# Editing a nanobody against a GIY-YIG domain protein

The target is a GIY-YIG domain-containing protein from Nitrosotalea, and the sequence shown may be just one domain of it.

Target sequence: MSYSDWMPFNKENIGKVPIKAGVYFLGSEHETTYIGASNNIHERLEEHMNSTDVCIKGTVSFCYHETLFPEAEEEKQLTAFQYEHGRLPKCNKSK

Starting nanobody (VHH): QVQLVESGGGLVQPGRSLRLSCAASGYTIRFFRMAWYRQAPGKQRELVASIFNKFFIKYADSVKGRFTISRDNGKNTVYLQMNSLKPEDTAVYYCNVGGNSYWGQGTQVTVSS

Computed backbone of the complex, before any changes:
Amino acid sequence: MSYSDWMPFNKENIGKVPIKAGVYFLGSEHETTYIGASNNIHERLEEHMNSTDVCIKGTVSFCYHETLFPEAEEEKQLTAFQYEHGRLPKCNKSK
Amino acid sequence: QVQLVESGGGLVQPGRSLRLSCAASGYTIRFFRMAWYRQAPGKQRELVASIFNKFFIKYADSVKGRFTISRDNGKNTVYLQMNSLKPEDTAVYYCNVGGNSYWGQGTQVTVSS
Repeated sequence: MSYSDWMPFNKENIGKVPIKAGVYFLGSEHETTYIGASNNIHERLEEHMNSTDVCIKGTVSFCYHETLFPEAEEEKQLTAFQYEHGRLPKCNKSK
Repeated sequence: QVQLVESGGGLVQPGRSLRLSCAASGYTIRFFRMAWYRQAPGKQRELVASIFNKFFIKYADSVKGRFTISRDNGKNTVYLQMNSLKPEDTAVYYCNVGGNSYWGQGTQVTVSS
């Protein structure tokens, strides 16, 4: 499965996201700020677009990757981020 | 853990061009901000250029208009195209995942008449 390119975070681009299981990445101007998993990444990204969370509201771009194992892939990606940066993405709360 | 290998440095005359490559392995770097830094003898390492994605690219003022950072997702590789090179660009150039402390061996760029 291929990864999507980064896209501007808006309703038009979220409308193109498949109704599939996967992981997704929210970004600011300079870093990934949130990594999440869902059995329906389309719906989850719509929820984030309408979020009142101040950290999530700072999102300007996103991308995604379809996978049959979204929770396992999310854990892998969070672990990689933490290994490279010494922290979780700034919008990921304690899990 | 991502592994980064820089290449493409060399000795060139002022006004010439070089293209640096940063090949990554271990996992995809698509989701990370990538950067080129440089360090001249006796100086601190300084940011040259960074790329998070195609919408968010930054350059040091000293290289704007001369250097271009890019990435090729299919090759998991980041590039630095360096045009109109000056003696002041002489340094070891390092590729880095932005915000961490991991550094490769770098690639030497020497601009001398």

The site spans a helical stretch from target K76 to H85, strand residues including F25, S61 and C63, and loops bearing Y3, W6 to P8 and S28 to T32. Numbering runs sequentially along each chain rather than by an antibody scheme. All structures here are computed, and the outcomes are calculated from their interfaces, not measured.

## 1. What does Y27L do in CDR1?

Binder Y27 lies against target A80 and E84 and hydrogen-bonds to E84. With leucine, predicted affinity falls, and the starting design remains the current lead. No reliable pose emerges, though losing the polar contact may contribute.

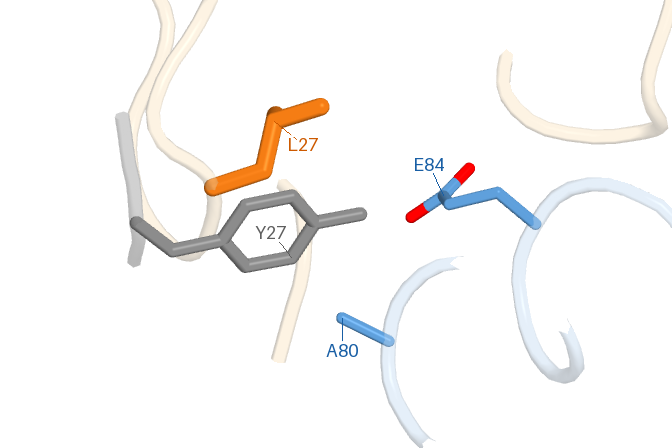
Y27L is laid onto the earlier design's pose near target A80 and E84, with the old side chain gray, the new one orange and target residues blue. Here and below, any dashes link polar atoms that lie close in one sampled model; the text counts only contacts that most of the models share.

## 2. How does Y27W fare?

This edit puts a larger ring where binder Y27 meets target A80 and E84. The variant ranks worse. Its placement is uncertain, but like leucine, tryptophan may be a poor substitute for a side chain with a polar tip.

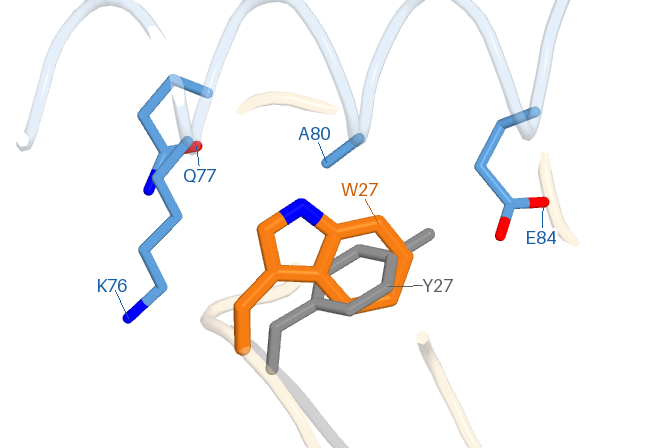
Y27W is shown with target K76, Q77, A80 and E84.

## 3. What happens with R33I?

Binder R33, in CDR1, rests against target H30 and hydrogen-bonds to its backbone. Computed binding goes down sharply with isoleucine. The model finds no dependable pose; a short, branched hydrocarbon probably lacks the reach, and cannot supply that bond.

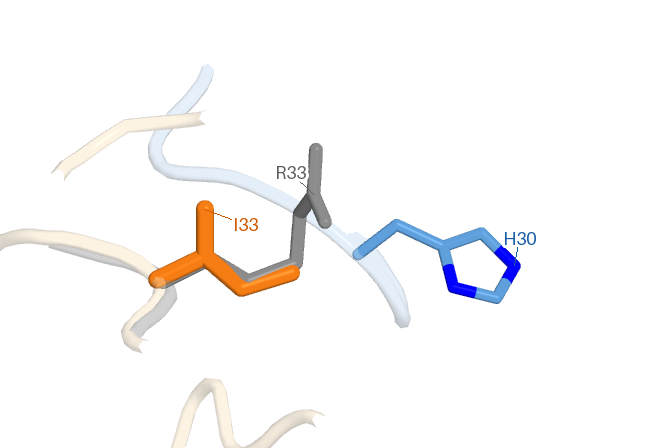
R33I is shown beside target H30.

## 4. What is the effect of G99L in CDR3?

Binder G99 only grazes target H85. Leucine is disfavored by the calculation and leaves the binding pose unresolved. The loop may need glycine's flexibility or small size.

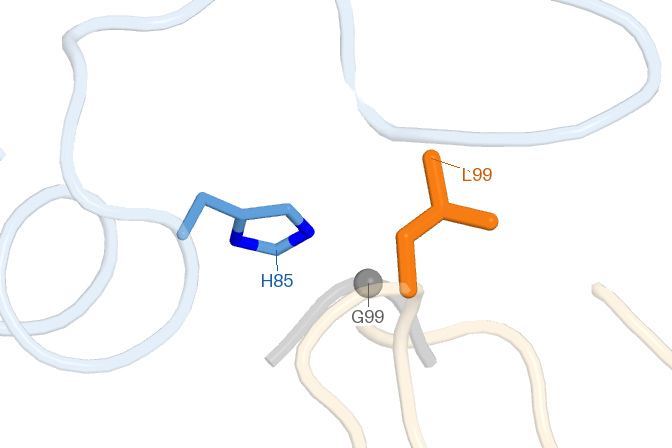
G99L is shown near target H85.

## 5. What does F52S do in CDR2?

Binder F52 nestles among target W6, G27, H30, E31 and T32. The serine variant is predicted to bind far worse, with no trustworthy pose. Removing the ring probably leaves this pocket unfilled.

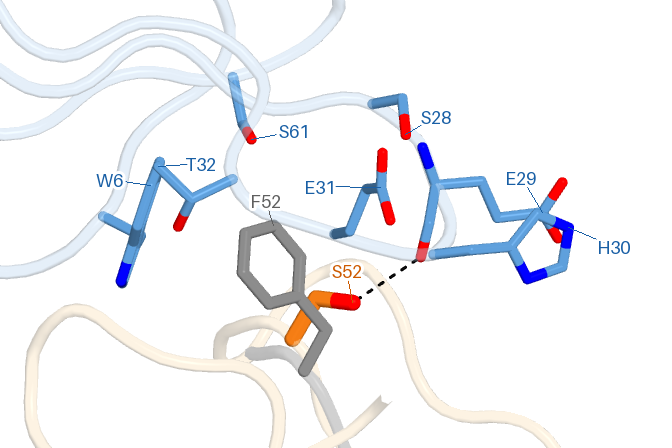
F52S is shown with target W6, S28 to T32 and S61.

## 6. How does N53W compare?

Binder N53, also in CDR2, touches target W6 and hydrogen-bonds to S61. Predicted affinity falls steeply with tryptophan. Although the geometry is uncertain, the large ring probably crowds a spot suited to a small polar group.

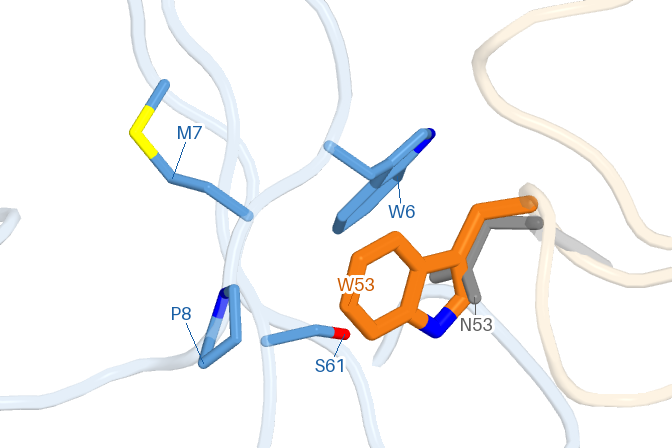
N53W is shown with target W6, M7, P8 and S61.

## 7. What comes of F52N?

An amide replaces the binder ring that sits among target W6, G27 and H30 to T32. The design ranks far worse and cannot be placed with confidence. Like serine, asparagine probably offers too little nonpolar surface.

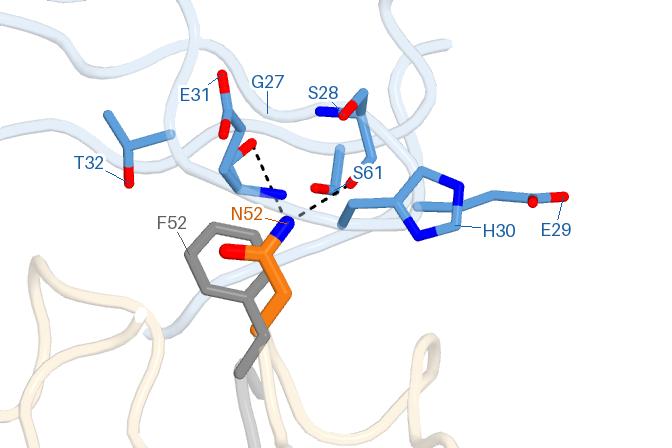
F52N is shown with target G27 to T32 and S61.

## 8. What does F32W do in CDR1?

Binder F32 leans on target F81, E84 and H85 along the helix. With tryptophan, predicted affinity rises, and this design becomes the current lead.

W32 keeps those partners and adds A80, suggesting that the broader ring covers the helix more fully. Elsewhere, binder F55 reaches target W6 and binder K58 hydrogen-bonds to target H30. Binder Y27 gains contact with target K76 but stops packing against E84.

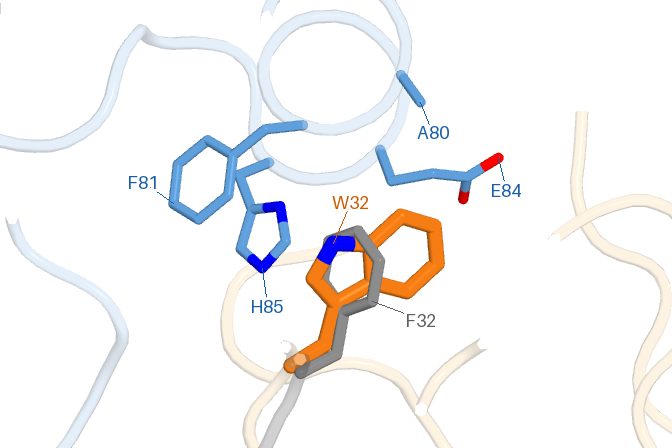
F32W is shown against target A80, F81, E84 and H85.

## 9. How does F52Y fare?

This edit adds a hydroxyl to binder F52, amid target W6, G27 and H30 to T32. The calculation strongly disfavors it and gives no reliable pose. Taken with serine and asparagine, this suggests a snug pocket that wants a nonpolar ring and has little room for more.

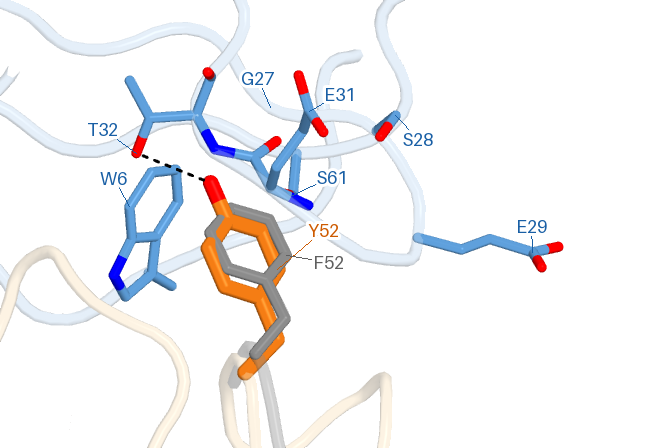
F52Y is shown with target W6, G27 to E29, E31, T32 and S61.

## 10. What happens with F31W?

In the current lead, binder F31 of CDR1 contacts target W6, F25, C63 and Q77, while its backbone hydrogen-bonds to T32. Computed binding goes down heavily with tryptophan. The pose is uncertain, but the larger ring may not fit between these residues.

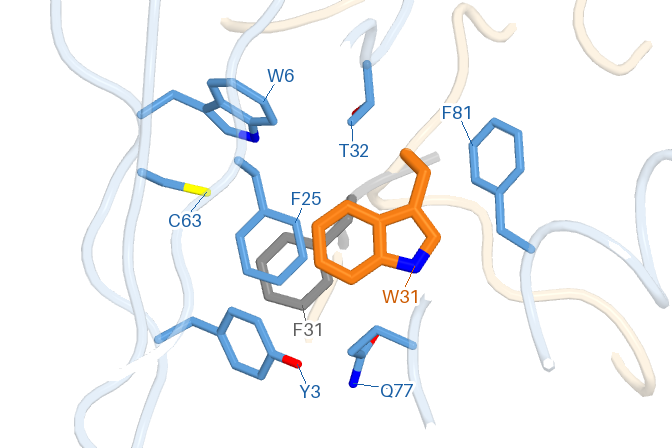
F31W is shown among target Y3, W6, F25, T32, C63, Q77 and F81.

## 11. What does G99S do?

Serine adds a small polar side chain where binder G99 brushes target H85. The variant ranks worse. S99 makes only glancing contact with target E84 and H85, which does not explain the decline. Since leucine also ranks worse, the loop's shape may depend on glycine.

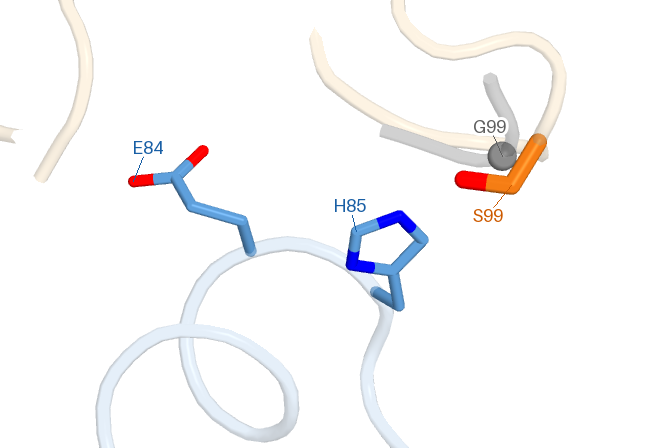
G99S is shown near target E84 and H85.

## 12. What is the effect of F55D in CDR2?

Binder F55 lies across target W6, M7 and P8. With aspartate, the design is predicted to bind much worse and has no well-defined pose. A short, charged group is probably ill suited to this hydrophobic patch.

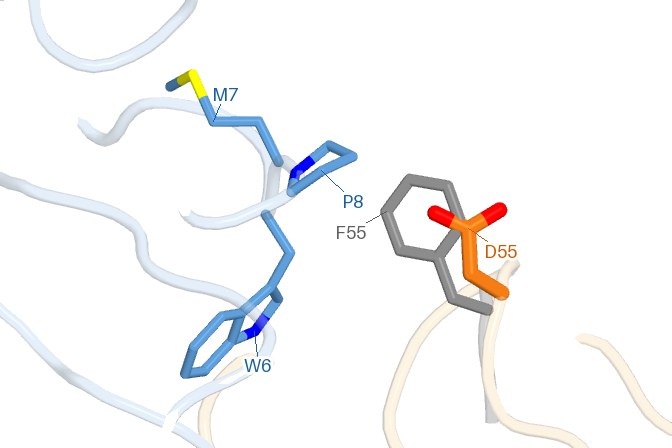
F55D is shown with target W6, M7 and P8.

## 13. How does R30L compare?

Binder R30, in CDR1, rests on target Y3, and its backbone hydrogen-bonds to W6. Predicted affinity falls with leucine.

L30 preserves both contacts, so they do not explain the result. Elsewhere, binder K54 gains a salt bridge to target D5, while binder K58 loses its bond to target H30 and binder V97 leaves target H85. Those losses may outweigh the gain.

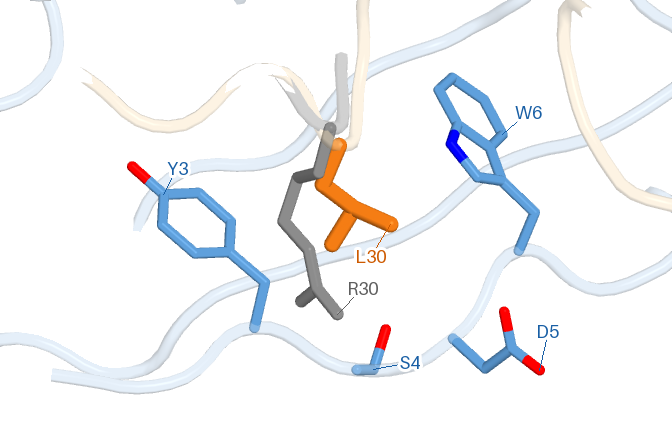
R30L is shown with target Y3, S4, D5 and W6.

## 14. What comes of F31V?

A small branched side chain replaces binder F31, which meets target W6, F25, C63 and Q77 and bonds to T32 through its backbone. Computed binding goes up, and the current lead now carries F32W and F31V.

V31 keeps W6, F25 and the backbone bond, and trades C63 and Q77 for Y3. Binder V97 gains contact with target E84, while binder N100 loses its hydrogen bond to that residue's backbone. Given the tryptophan result, a compact residue probably settles more easily here.

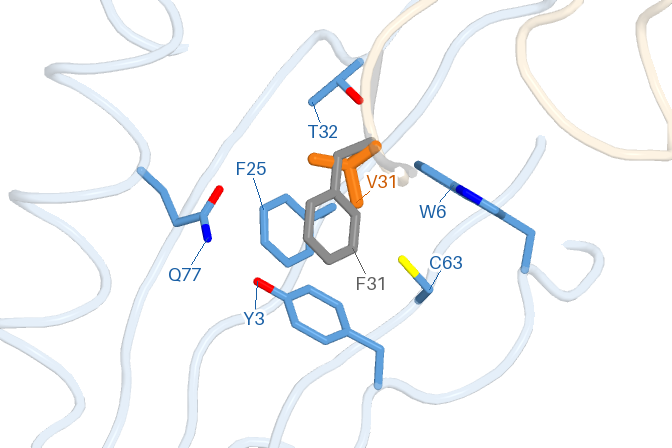
F31V is shown among target Y3, W6, F25, T32, C63 and Q77.

## 15. What does Y27Q do?

In the current lead, binder Y27 touches only target A80. Glutamine is favored by the calculation and is carried forward with F32W and F31V.

Q27 also touches only A80, so the contacts do not account for the gain. This position may prefer a polar tip, although leucine and tryptophan were tried in the starting design, where the surroundings differ.

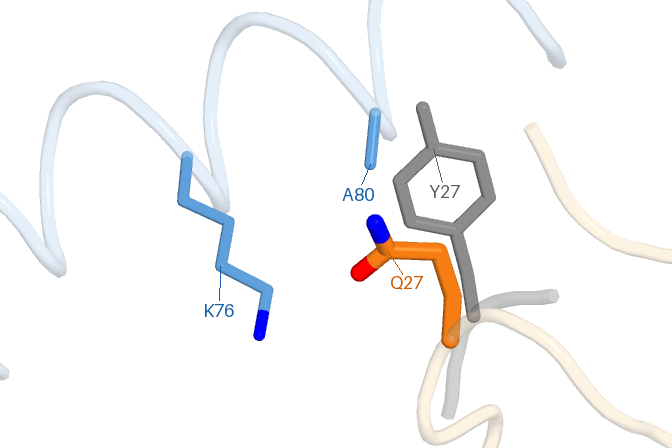
Y27Q is shown with target K76 and A80.

## 16. How does W32M fare?

Binder W32 spans target A80, F81, E84 and H85. The methionine variant is predicted to bind worse. M32 retains only E84, and a restored bond from binder R33 to the target H30 backbone does not appear to compensate. A slender chain probably cannot cover the helix as an aromatic ring does.

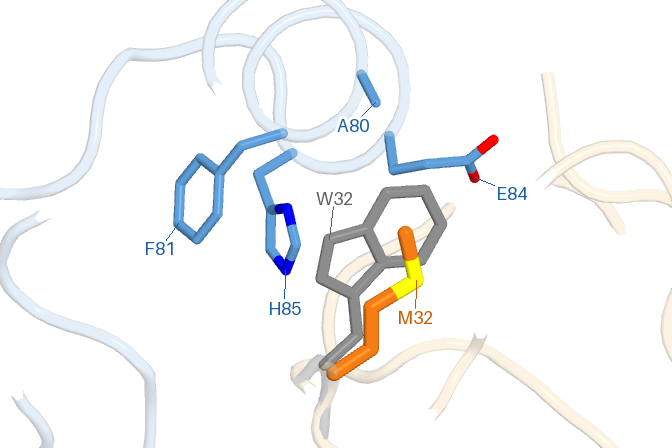
W32M is shown against target A80, F81, E84 and H85.

## 17. What happens with V31T?

Binder V31 contacts target Y3, W6 and F25 and bonds to T32 through its backbone. Threonine ranks about the same, so the current lead keeps valine. T31 loses Y3 but holds the rest, and binder R33 regains its bond to the target H30 backbone. Compact shape seems to matter more here than strict hydrophobicity.

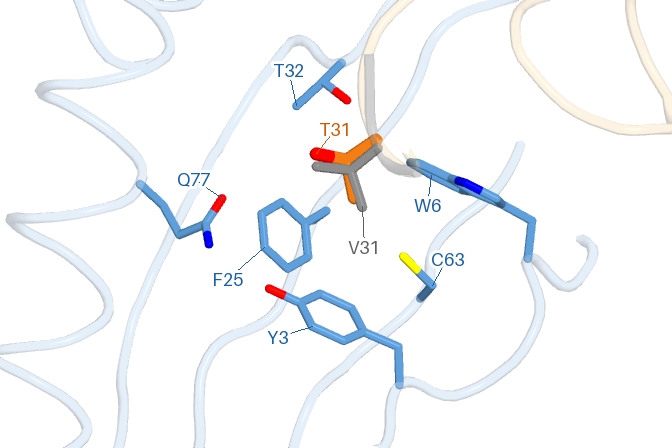
V31T is shown among target Y3, W6, F25, T32, C63 and Q77.

## The resulting design

The best design carries Y27Q, F31V and F32W, all in CDR1. It ranks far better than the start, and its interface is predicted with confidence.

Final sequence: QVQLVESGGGLVQPGRSLRLSCAASGQTIRVWRMAWYRQAPGKQRELVASIFNKFFIKYADSVKGRFTISRDNGKNTVYLQMNSLKPEDTAVYYCNVGGNSYWGQGTQVTVSS

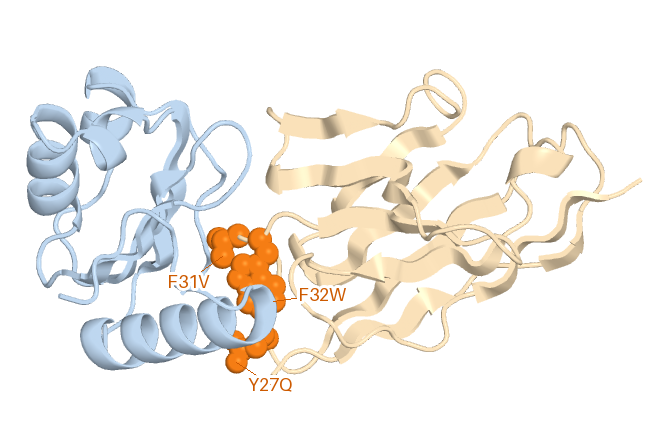
The whole final complex is shown with the target pale blue, the binder pale orange and the side chains that differ from the start as orange spheres.

## What does this target want from a binder?

In CDR1, the predictions favor a broad aromatic ring at binder position 32, covering target A80, F81, E84 and H85. Beside it they favor compact valine or threonine at 31, against target W6 and F25, with a backbone bond to T32. Glutamine is preferred at 27. Arginine ranks above the aliphatic replacements tried at 30 and 33, although R33's bond to target H30 comes and goes between models.

In CDR2, they favor phenylalanine at 52 in the pocket by target W6 and H30, a small polar asparagine at 53 to bond with S61, and a hydrophobic ring at 55 over W6 to P8. In CDR3, they favor glycine at 99.

The calculations argue against tryptophan at binder positions 27, 31 and 53, leucine at 27, methionine at 32, aspartate at 55 and added side chains at 99. They also strongly disfavor every polar replacement tried at 52, even tyrosine.